Mutations in a minibinder designed against an SRCR domain-containing protein

The target was a metazoan SRCR domain-containing protein, represented by this sequence: MLELLGSTPPACYDGSIRLVGGTNSMEGRVEVCSSGAWGTVCDDSWDSTDAGVVCRQLGYGSGTAFGSAYFGQGNGSIVLDDVQCVGSESYLTNCTHTTNHNCGHSEDAGVRCALCTTGSIRLVGGSHDWEGRVE

The starting design was a helical minibinder of 90 residues: MKHMSLKFILKNWKEIKEEIKNSNDKQEIKGIFDNMKIAAENAESKEDLRILKEKLKELKKEVEKSDNKYAKMQSSKIDTMIYIIERLLQ

Structure prediction before any mutation:
Amino acid sequence: MLELLGSTPPACYDGSIRLVGGTNSMEGRVEVCSSGAWGTVCDDSWDSTDAGVVCRQLGYGSGTAFGSAYFGQGNGSIVLDDVQCVGSESYLTNCTHTTNHNCGHSEDAGVRCALCTTGSIRLVGGSHDWEGRVE
Amino acid sequence: MKHMSLKFILKNWKEIKEEIKNSNDKQEIKGIFDNMKIAAENAESKEDLRILKEKLKELKKEVEKSDNKYAKMQSSKIDTMIYIIERLLQ
């Protein structure tokens, strides 16, 4: 506790997500902050419902799920496995999951997000980086 | 490193898909999908790529209907492979 006073902030806050390795900011490998560090998600049971939760958490609309490290392998810990969202969760970390896994980074999950049809303000035809800016 | 050709994968598809559906060995599953990706990327025939795509679509339907949890685990790997093949056919 005392050591945290006057120290630098953590690299990320737990539960935050970001997309890495895509061709634009609306797609990429899903990384989740856990214990102040970015980790990845295993693609076991990863599907479009899970991708939708990720994309909506970031302020986008629906999502397409990618597996097999399509957007590249991450580093560090694989922090979520067997993610089974029902679709109404506000945060990926609120979805059913396990942290006990035998995954490798060749199984890092990713998404491609679409813009919200009702929440998008004339973003059709352009890419905008909204990942990690919207909490 | 030796890898399977696309023709070998198609010839042995029944055994390969049953392994995808039933195996709990993550290294084996990784090896299957890695080899399938390499085989698709090195395919000499677009017809063989289209055949593999249809086999994967059929497998996806089998996986979605399966009571086997290991089969359901492979959903995004199958979808990703279909997407890769679609890009290769462009």
């Amino acid at each position: 506790m005392l050591e945290l006073l006057g120290s630098t902030p953590p690299a990320c806050y737990d539960g935050s997500i970001r997309l890495v390795g895509g061709t634009n900011s609306m797609e990429g490998r899903v990384e989740v902050c856990s214990s102040g560090a970015w980790g990845t998600v295993c693609d076991d049971s990863w599907d479009s419902t899970d991708a939708g939760v990720v994309c909506r958490q970031l302020g986008y609309g629906s999502g397409t799920a990618f597996g097999s490290a399509y957007f590249g392998q991450g580093n560090g810990s694989i922090v979520l496995d067997d993610v089974q969202c029902v679709g109404s969760e506000s945060y990926l970390t609120n979805c059913t999951h396990t942290t006990n896994h035998n995954c490798g980074h060749s199984e890092d999950a990713g998404v491609r997000c679409a813009l919200c049809t009702t929440g998008s303000i004339r973003l059709v035809g352009g890419s905008h980086d909204w990942e990690g800016r919207v909490e | 490193m030796k890898h399977m050709s696309l023709k070998f994968i198609l010839k042995n598809w029944k055994e390969i898909k049953e392994e995808i559906k039933n195996s709990n060995d993550k290294q084996e599953i990784k090896g299957i999908f890695d080899n399938m990706k390499i085989a698709a990327e090195n395919a000499e025939s677009k017809e063989d790529l289209r055949i593999l795509k249809e086999k994967l679509k059929e497998l996806k339907k089998e996986v979605e209907k399966s009571d086997n949890k290991y089969a359901k685990m492979q959903s995004s790997k199958i979808d990703t492979m279909i997407y890769i093949i679609e890009r290769l056919l462009q």

The site on the target consisted mostly of loops. One stretch ran from C42 to W46 and included the acidic pair D43 and D44. Another began in a strand at A65 and F66 and continued as a loop from G67 to Y70, and a third contributed N102, C103, G104, S106 and E107. All structures and binding outcomes described here were computed, and none came from an experiment. Each round was compared with the baseline, meaning the best design up to that point.

Round 1 made Y83→P in helix 4 of the binder, and predicted binding was weaker. Neither the starting design nor the variant could be placed reliably on the target, so contacts could not explain the result. Proline lacks the backbone amide hydrogen that a helix uses and may have disturbed the fold. The mutation was dropped.

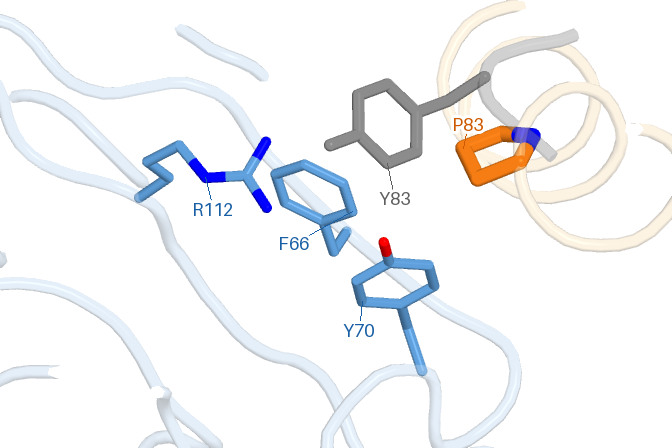
Binder mutation Y83→P, with the old side chain in gray, the new one in orange, and target F66, Y70 and R112 in blue. Dashes in these pictures mark polar contacts in a single prediction; the description keeps to bonds found in a majority of the models.

In round 2, N22→K in helix 1 was paired with Y83→L, and predicted affinity fell. Leucine suits a helix far better than proline, but the binding mode remained uncertain and the two effects could not be separated. The starting design stayed as the baseline.

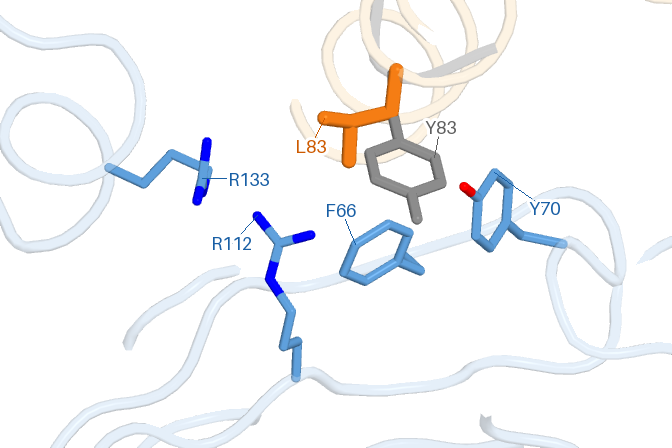
Y83→L with target F66, Y70, R112 and R133, the earlier binder superimposed on the variant's pose.

Round 3 combined K26→Y in helix 2 with K77→Y in helix 4 and was predicted to diminish binding. Giving up positive charges might be unfavorable near an acidic surface, although there was no dependable model of the complex to support that reading. Both lysines were retained.

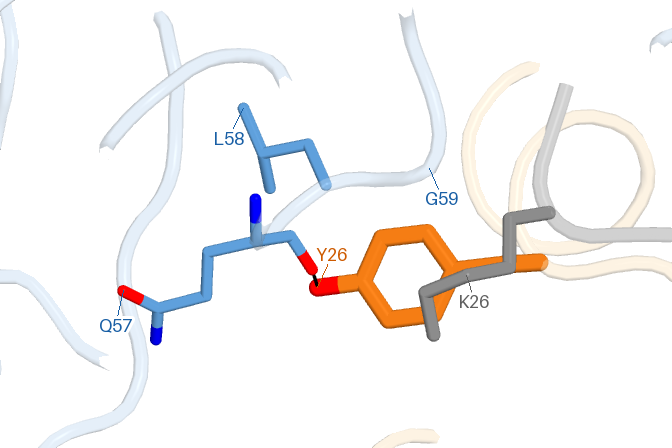
K26→Y with target Q57, L58 and G59, the earlier binder superimposed on the variant's pose.

Round 4 introduced S76→R, Y83→F and R87→Q, all in helix 4, and predicted affinity decreased. The set moved a positive charge along the helix and removed the hydroxyl from the ring at 83. With the binder's placement still unresolved, no cause could be assigned, and the set was discarded.

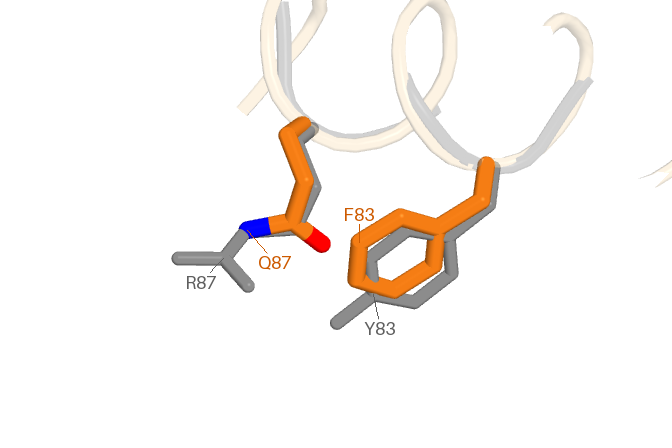
Y83→F and R87→Q, the earlier binder superimposed on the variant's pose, with no target residue near enough to draw.

Round 5 made A39→G in helix 2, which was predicted to strengthen binding. The binder now took a defined position, with helices 2 and 4 facing the target. G39 itself made no consistent contact, so the benefit was presumably indirect, perhaps through a change in how the helices fitted together. This variant became the baseline.

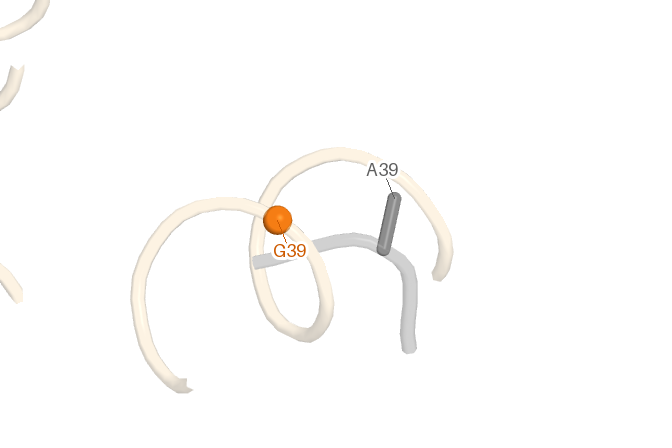
A39→G in the binder, with no target residue near enough to draw.

With S75→I and T80→R in round 6, predicted affinity fell sharply. In the baseline, binder S75 only grazed target W46 and D47, whereas T80 hydrogen-bonded to the backbone of target G67 and lay against target Y70. The variant had no reliable placement and was dropped. A long arginine may have been unable to reproduce threonine's close fit, but that mutation was not tested alone.

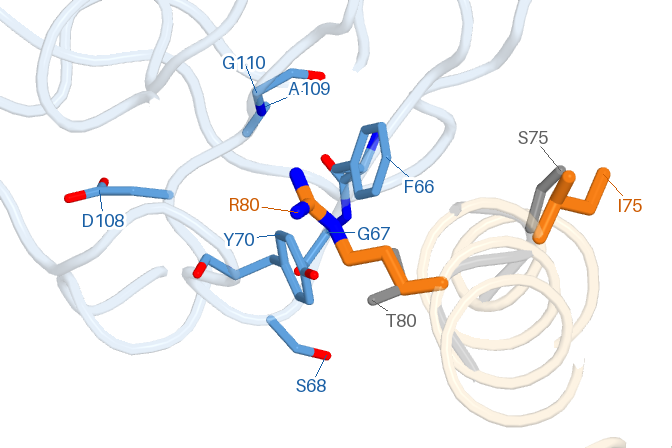
T80→R and S75→I overlaid on the baseline pose, with target F66, G67, S68, Y70, D108, A109 and G110.

Round 7 tested K77→A alone, and predicted binding was much weaker. Binder K77 had rested against target D43 and formed salt bridges with target D43, D44 and E107. Alanine offers neither the reach nor the charge to engage that acidic cluster, which probably explained why the complex became poorly defined. K77 was kept.

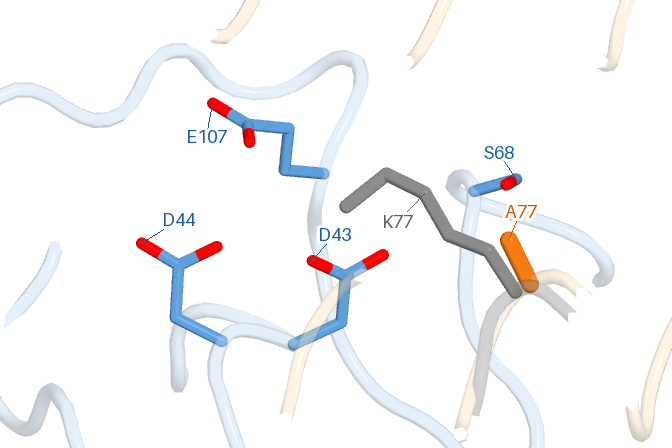
K77→A overlaid on the baseline pose, with target D43, D44, S68 and E107.

Round 8 brought together S76→Y, K77→R and T80→Q and was predicted to weaken binding greatly. Binder S76 had hydrogen-bonded to the backbone of target D43 and sat against target W46, with which it also shared a main-chain hydrogen bond. Arginine preserved the charge at 77, but all three replacements were larger and may have crowded a close-fitting helix face. No dependable binding mode remained, and the baseline stood.

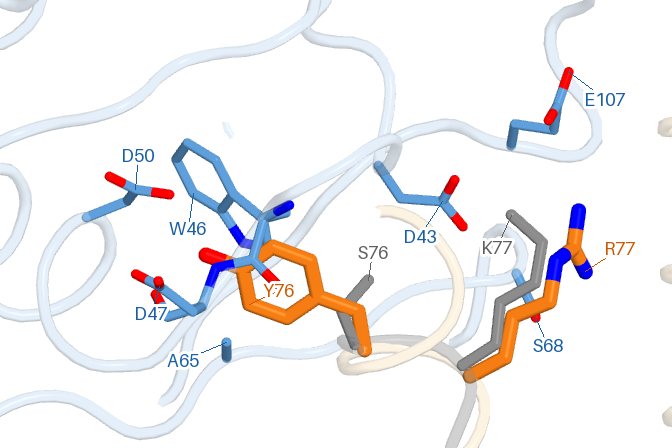
S76→Y and K77→R overlaid on the baseline pose, with target residues including D43, W46, A65 and E107.

In round 9, K72→E, S75→A and S76→Q produced a large decrease in predicted affinity. Binder K72 had only brushed target S45, and S75 was similarly peripheral, so S76 had the most contacts to lose. Glutamine may have been too long there, or the new glutamate may have been repelled by the acidic site. The variant could not be positioned with confidence and was set aside.

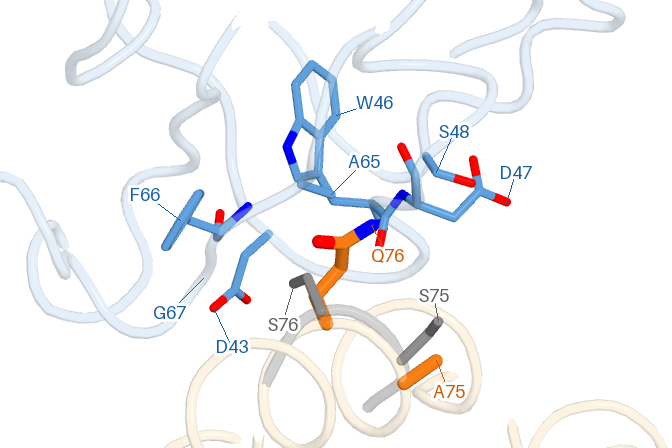
S76→Q and S75→A overlaid on the baseline pose, with target residues including D43, W46, D47 and F66.

Round 10 paired S76→V with Y83→S, and predicted affinity rose. Valine gave up the hydrogen bonds of S76 but nestled among target D43, W46, A65, F66 and G67, suggesting a small pocket suited to a compact nonpolar group. Binder Y83 had lain against target F66, Y70 and R112 and hydrogen-bonded to R112, whereas S83 only skimmed the two rings. The valine was thus the likelier source of the gain, although the pair was not separated.

Contacts on helix 2 also shifted. Binder Q27 gained a hydrogen bond to the backbone of target N102, and binder K30 gained one to target S106, while binder K26 left target N102 and E107 for a salt bridge with target D81. Both mutations were carried forward.

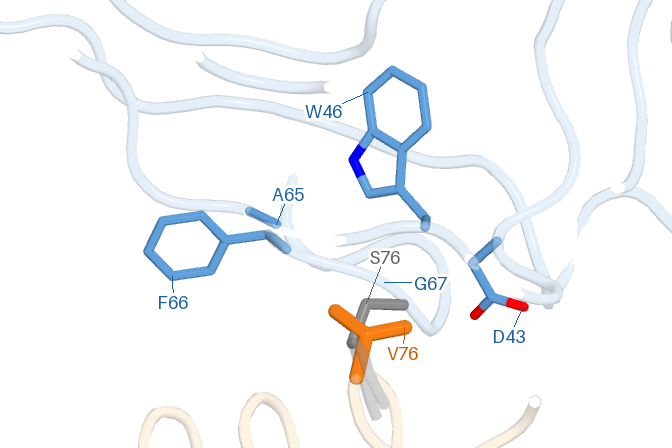
S76→V with target D43, W46, A65, F66 and G67.

Round 11 made M73→S in helix 4, which was predicted to boost binding. Methionine had leaned on target D44, while serine lay against target S45 and preserved the main-chain hydrogen bond to that residue. Binder K26 also regained contact with target N102. A small polar side chain may have fitted this polar loop more easily than a long hydrophobic one. S73 joined the baseline.

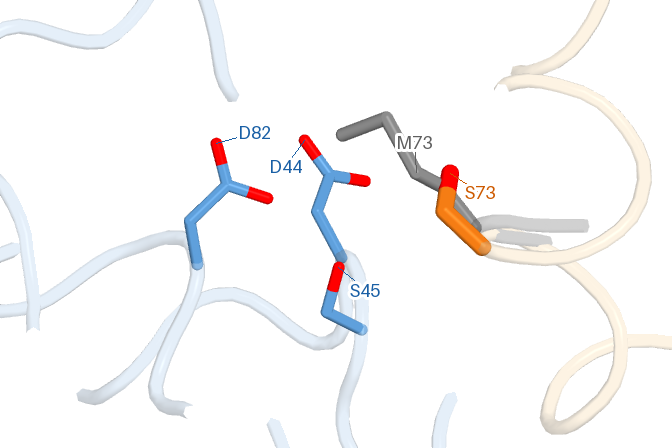
M73→S with target D44, S45 and D82.

Round 12 combined E19→K, S73→M and I84→F, and predicted binding was far weaker. Binder E19, in helix 1, had no lasting target contact, while I84 had packed against target Y70. Restoring methionine reversed the preceding gain and probably contributed, and phenylalanine may have been too bulky at 84. The variant lacked a well-defined position and was not kept.

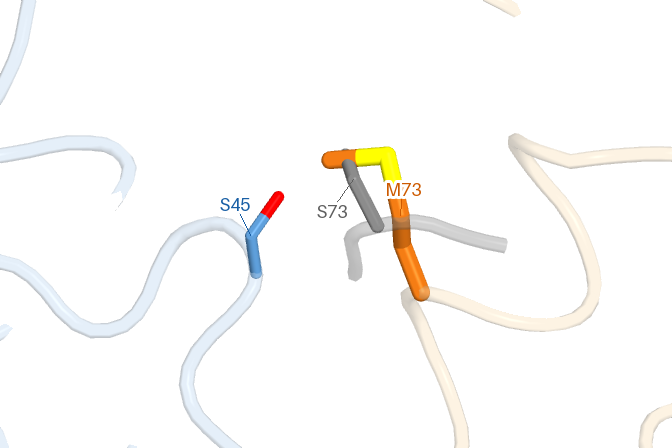
S73→M beside target S45.

After K26→T, K37→F and Q74→R in round 13, predicted affinity decreased steeply. In the baseline, K26 formed salt bridges with target D44 and E107 and lay along target N102 and C103, but threonine merely touched D44. Binder K37 had hydrogen-bonded to the backbone of target S68 and A69, and binder Q74 to target D44. Neither replacement held a steady contact.

Nearby, binder S73 lost its main-chain bond to target S45, and binder V76 lost contact with target D43. New interactions, including a hydrogen bond from binder K77 to target S68, apparently did not make up for the broken polar network. All three mutations were discarded.

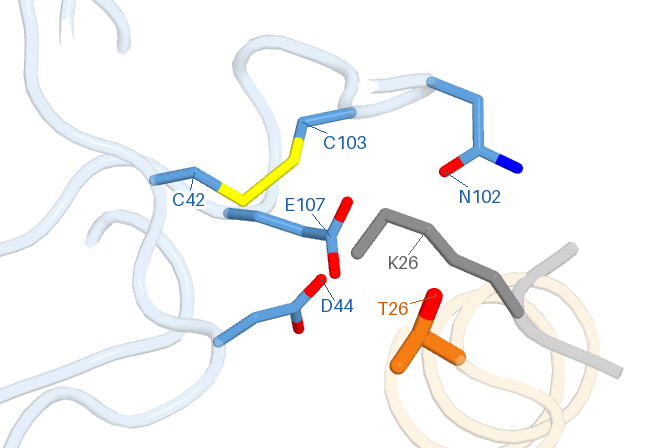
K26→T with target C42, D44, N102, C103 and E107.

Round 14 introduced K26→Y, Q27→E and V76→N, a set predicted to diminish binding severely. It removed the charge behind the salt bridges of K26, put an acid where Q27 had bonded to the backbone of target N102, and replaced the pocket-filling valine with a polar amide. Any of these could have accounted for the loss of a reliable binding mode. The baseline was unchanged.

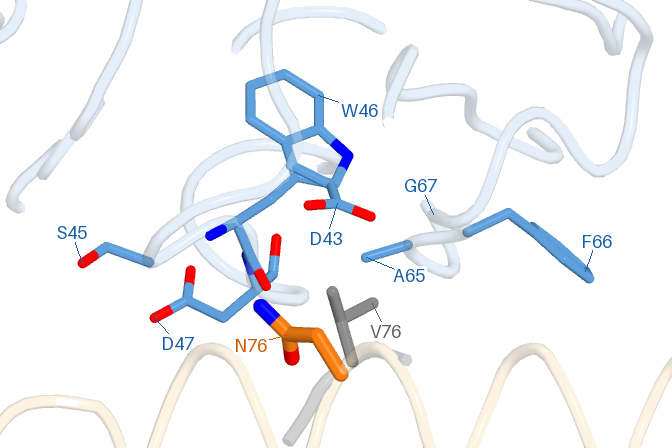
V76→N overlaid on the baseline pose, with target residues including D43, W46, A65, F66 and G67.

Round 15 made K26→N alone, and predicted affinity fell by a wide margin. Asparagine is short and neutral, so it could not replace the salt bridges to target D44 and E107, and the binder's placement became uncertain. In keeping with the earlier tyrosine and threonine variants, this suggested that position 26 needed a long, positively charged side chain. The lysine stayed.

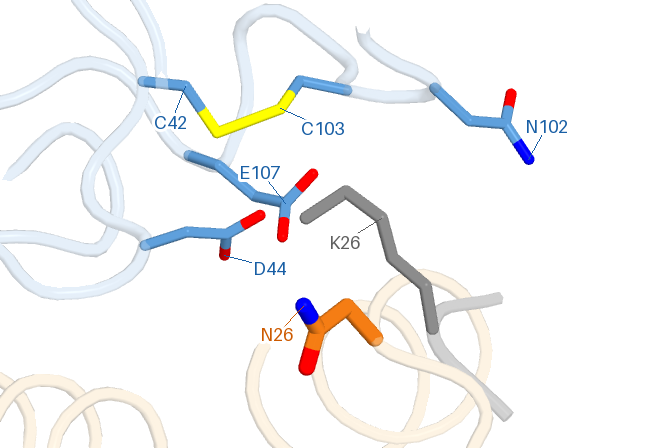
K26→N overlaid on the baseline pose, with target C42, D44, N102, C103 and E107.

In round 16, the binder received K14→E, Y70→F and S75→I, and predicted binding was stronger. The binder's own Y70, in helix 4, had only grazed target D44, and F70 made no persistent contact. Positions 14 and 75 had none before or after, so contacts did not explain the gain. All three mutations entered the baseline. That I75 was tolerated here also pointed toward T80→R as the likelier problem in round 6, although the surrounding sequence differed.

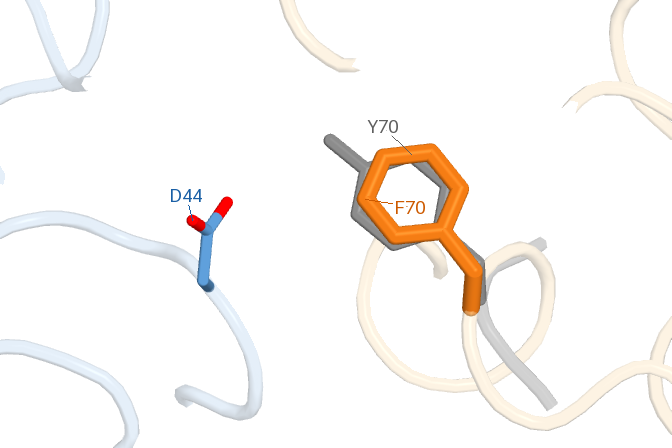
Binder Y70→F with target D44.

Round 17 tested V76→H, which was predicted to weaken binding markedly. Histidine is larger and more polar than valine, and its ring probably could not fit the space bounded by target D43, W46, A65, F66 and G67. No trustworthy arrangement of the complex emerged, and V76 was retained.

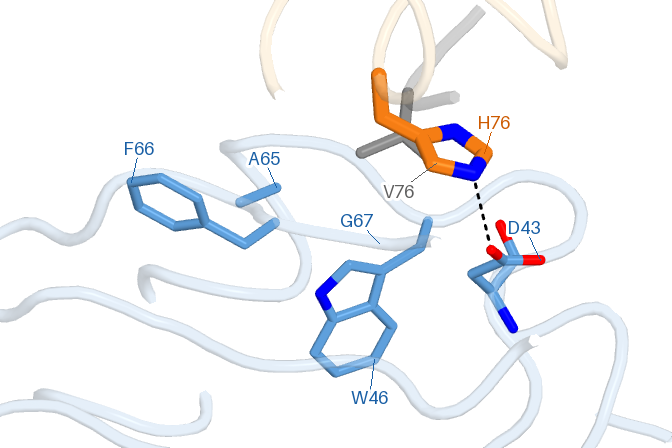
V76→H with target D43, W46, A65, F66 and G67.

Round 18 paired Q27→E with S83→K, and predicted affinity decreased. Glutamate lost the hydrogen bond to the backbone of target N102 and kept only a glancing contact, plausibly because it lacks glutamine's amide donor. Binder K83 settled against target F66 and binder K26 added contact with target C103, but these gains did not appear to compensate. Neither mutation was adopted.

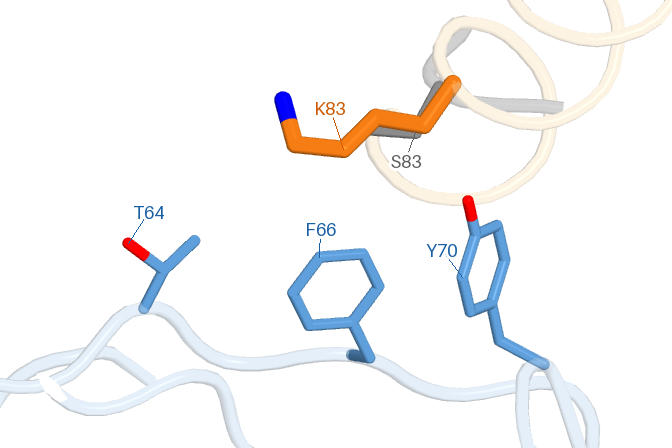
S83→K with target T64, F66 and Y70.

Round 19 made the reversion V76→S, and predicted binding was much weaker. Serine probably filled too little of the pocket beside target W46 and F66, and the binder no longer had a dependable position. S76 had supported a defined complex earlier, when binder Y83 was present, so its cost may have depended on the rest of the interface. Valine was kept.

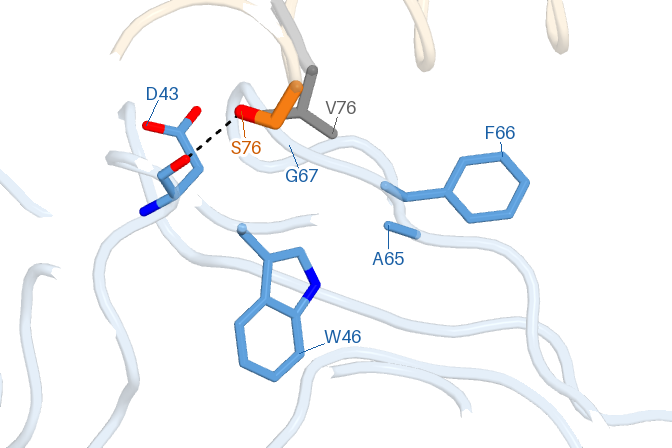
V76→S overlaid on the baseline pose, with target D43, W46, A65, F66 and G67.

The best design overall was the baseline established in round 16, carrying K14→E, A39→G, Y70→F, M73→S, S75→I, S76→V and Y83→S. Its predicted binding was far stronger than that of the starting design, and its interface was modelled with confidence.

Its sequence was: MKHMSLKFILKNWEEIKEEIKNSNDKQEIKGIFDNMKIGAENAESKEDLRILKEKLKELKKEVEKSDNKFAKSQIVKIDTMISIIERLLQ

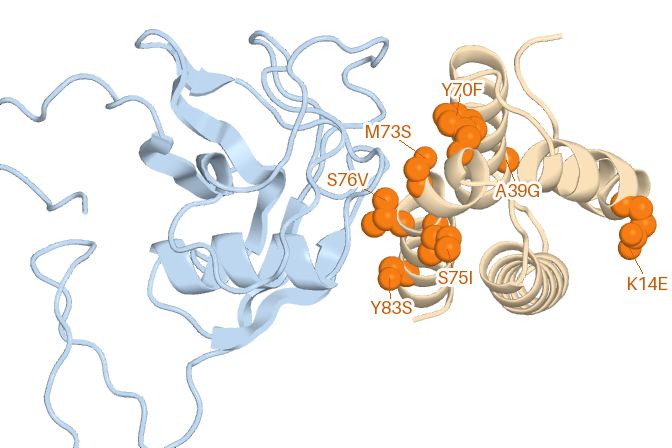
The whole final complex, with the target in pale blue, the binder in pale orange, and side chains that differ from the start as orange spheres.

Taken together, the predictions favored a binder that met the target's acidic cluster of D43, D44 and E107 with lysines at 26 and 77, and filled the pocket beside target W46 and F66 with a compact nonpolar valine at 76. They also preferred a small serine to methionine at binder position 73, against target S45. Each of these preferences was supported by a single mutation.

Other preferences rested on modelled contacts or combined mutations and were less certain. Polar binder side chains supplied hydrogen bonds, with Q27, K37 and T80 reaching the target backbone at N102, S68 and G67, respectively, and D34 and Q74 reaching target S106 and D44. Binder K30 lay against target E107, and binder T80, I84 and R87 gathered around target Y70. The predictions argued against neutral replacements at binder positions 26 and 77 and against polar or bulky residues at 76. More tentatively, they also disfavored an acid at 27 and larger side chains at 80 or 84.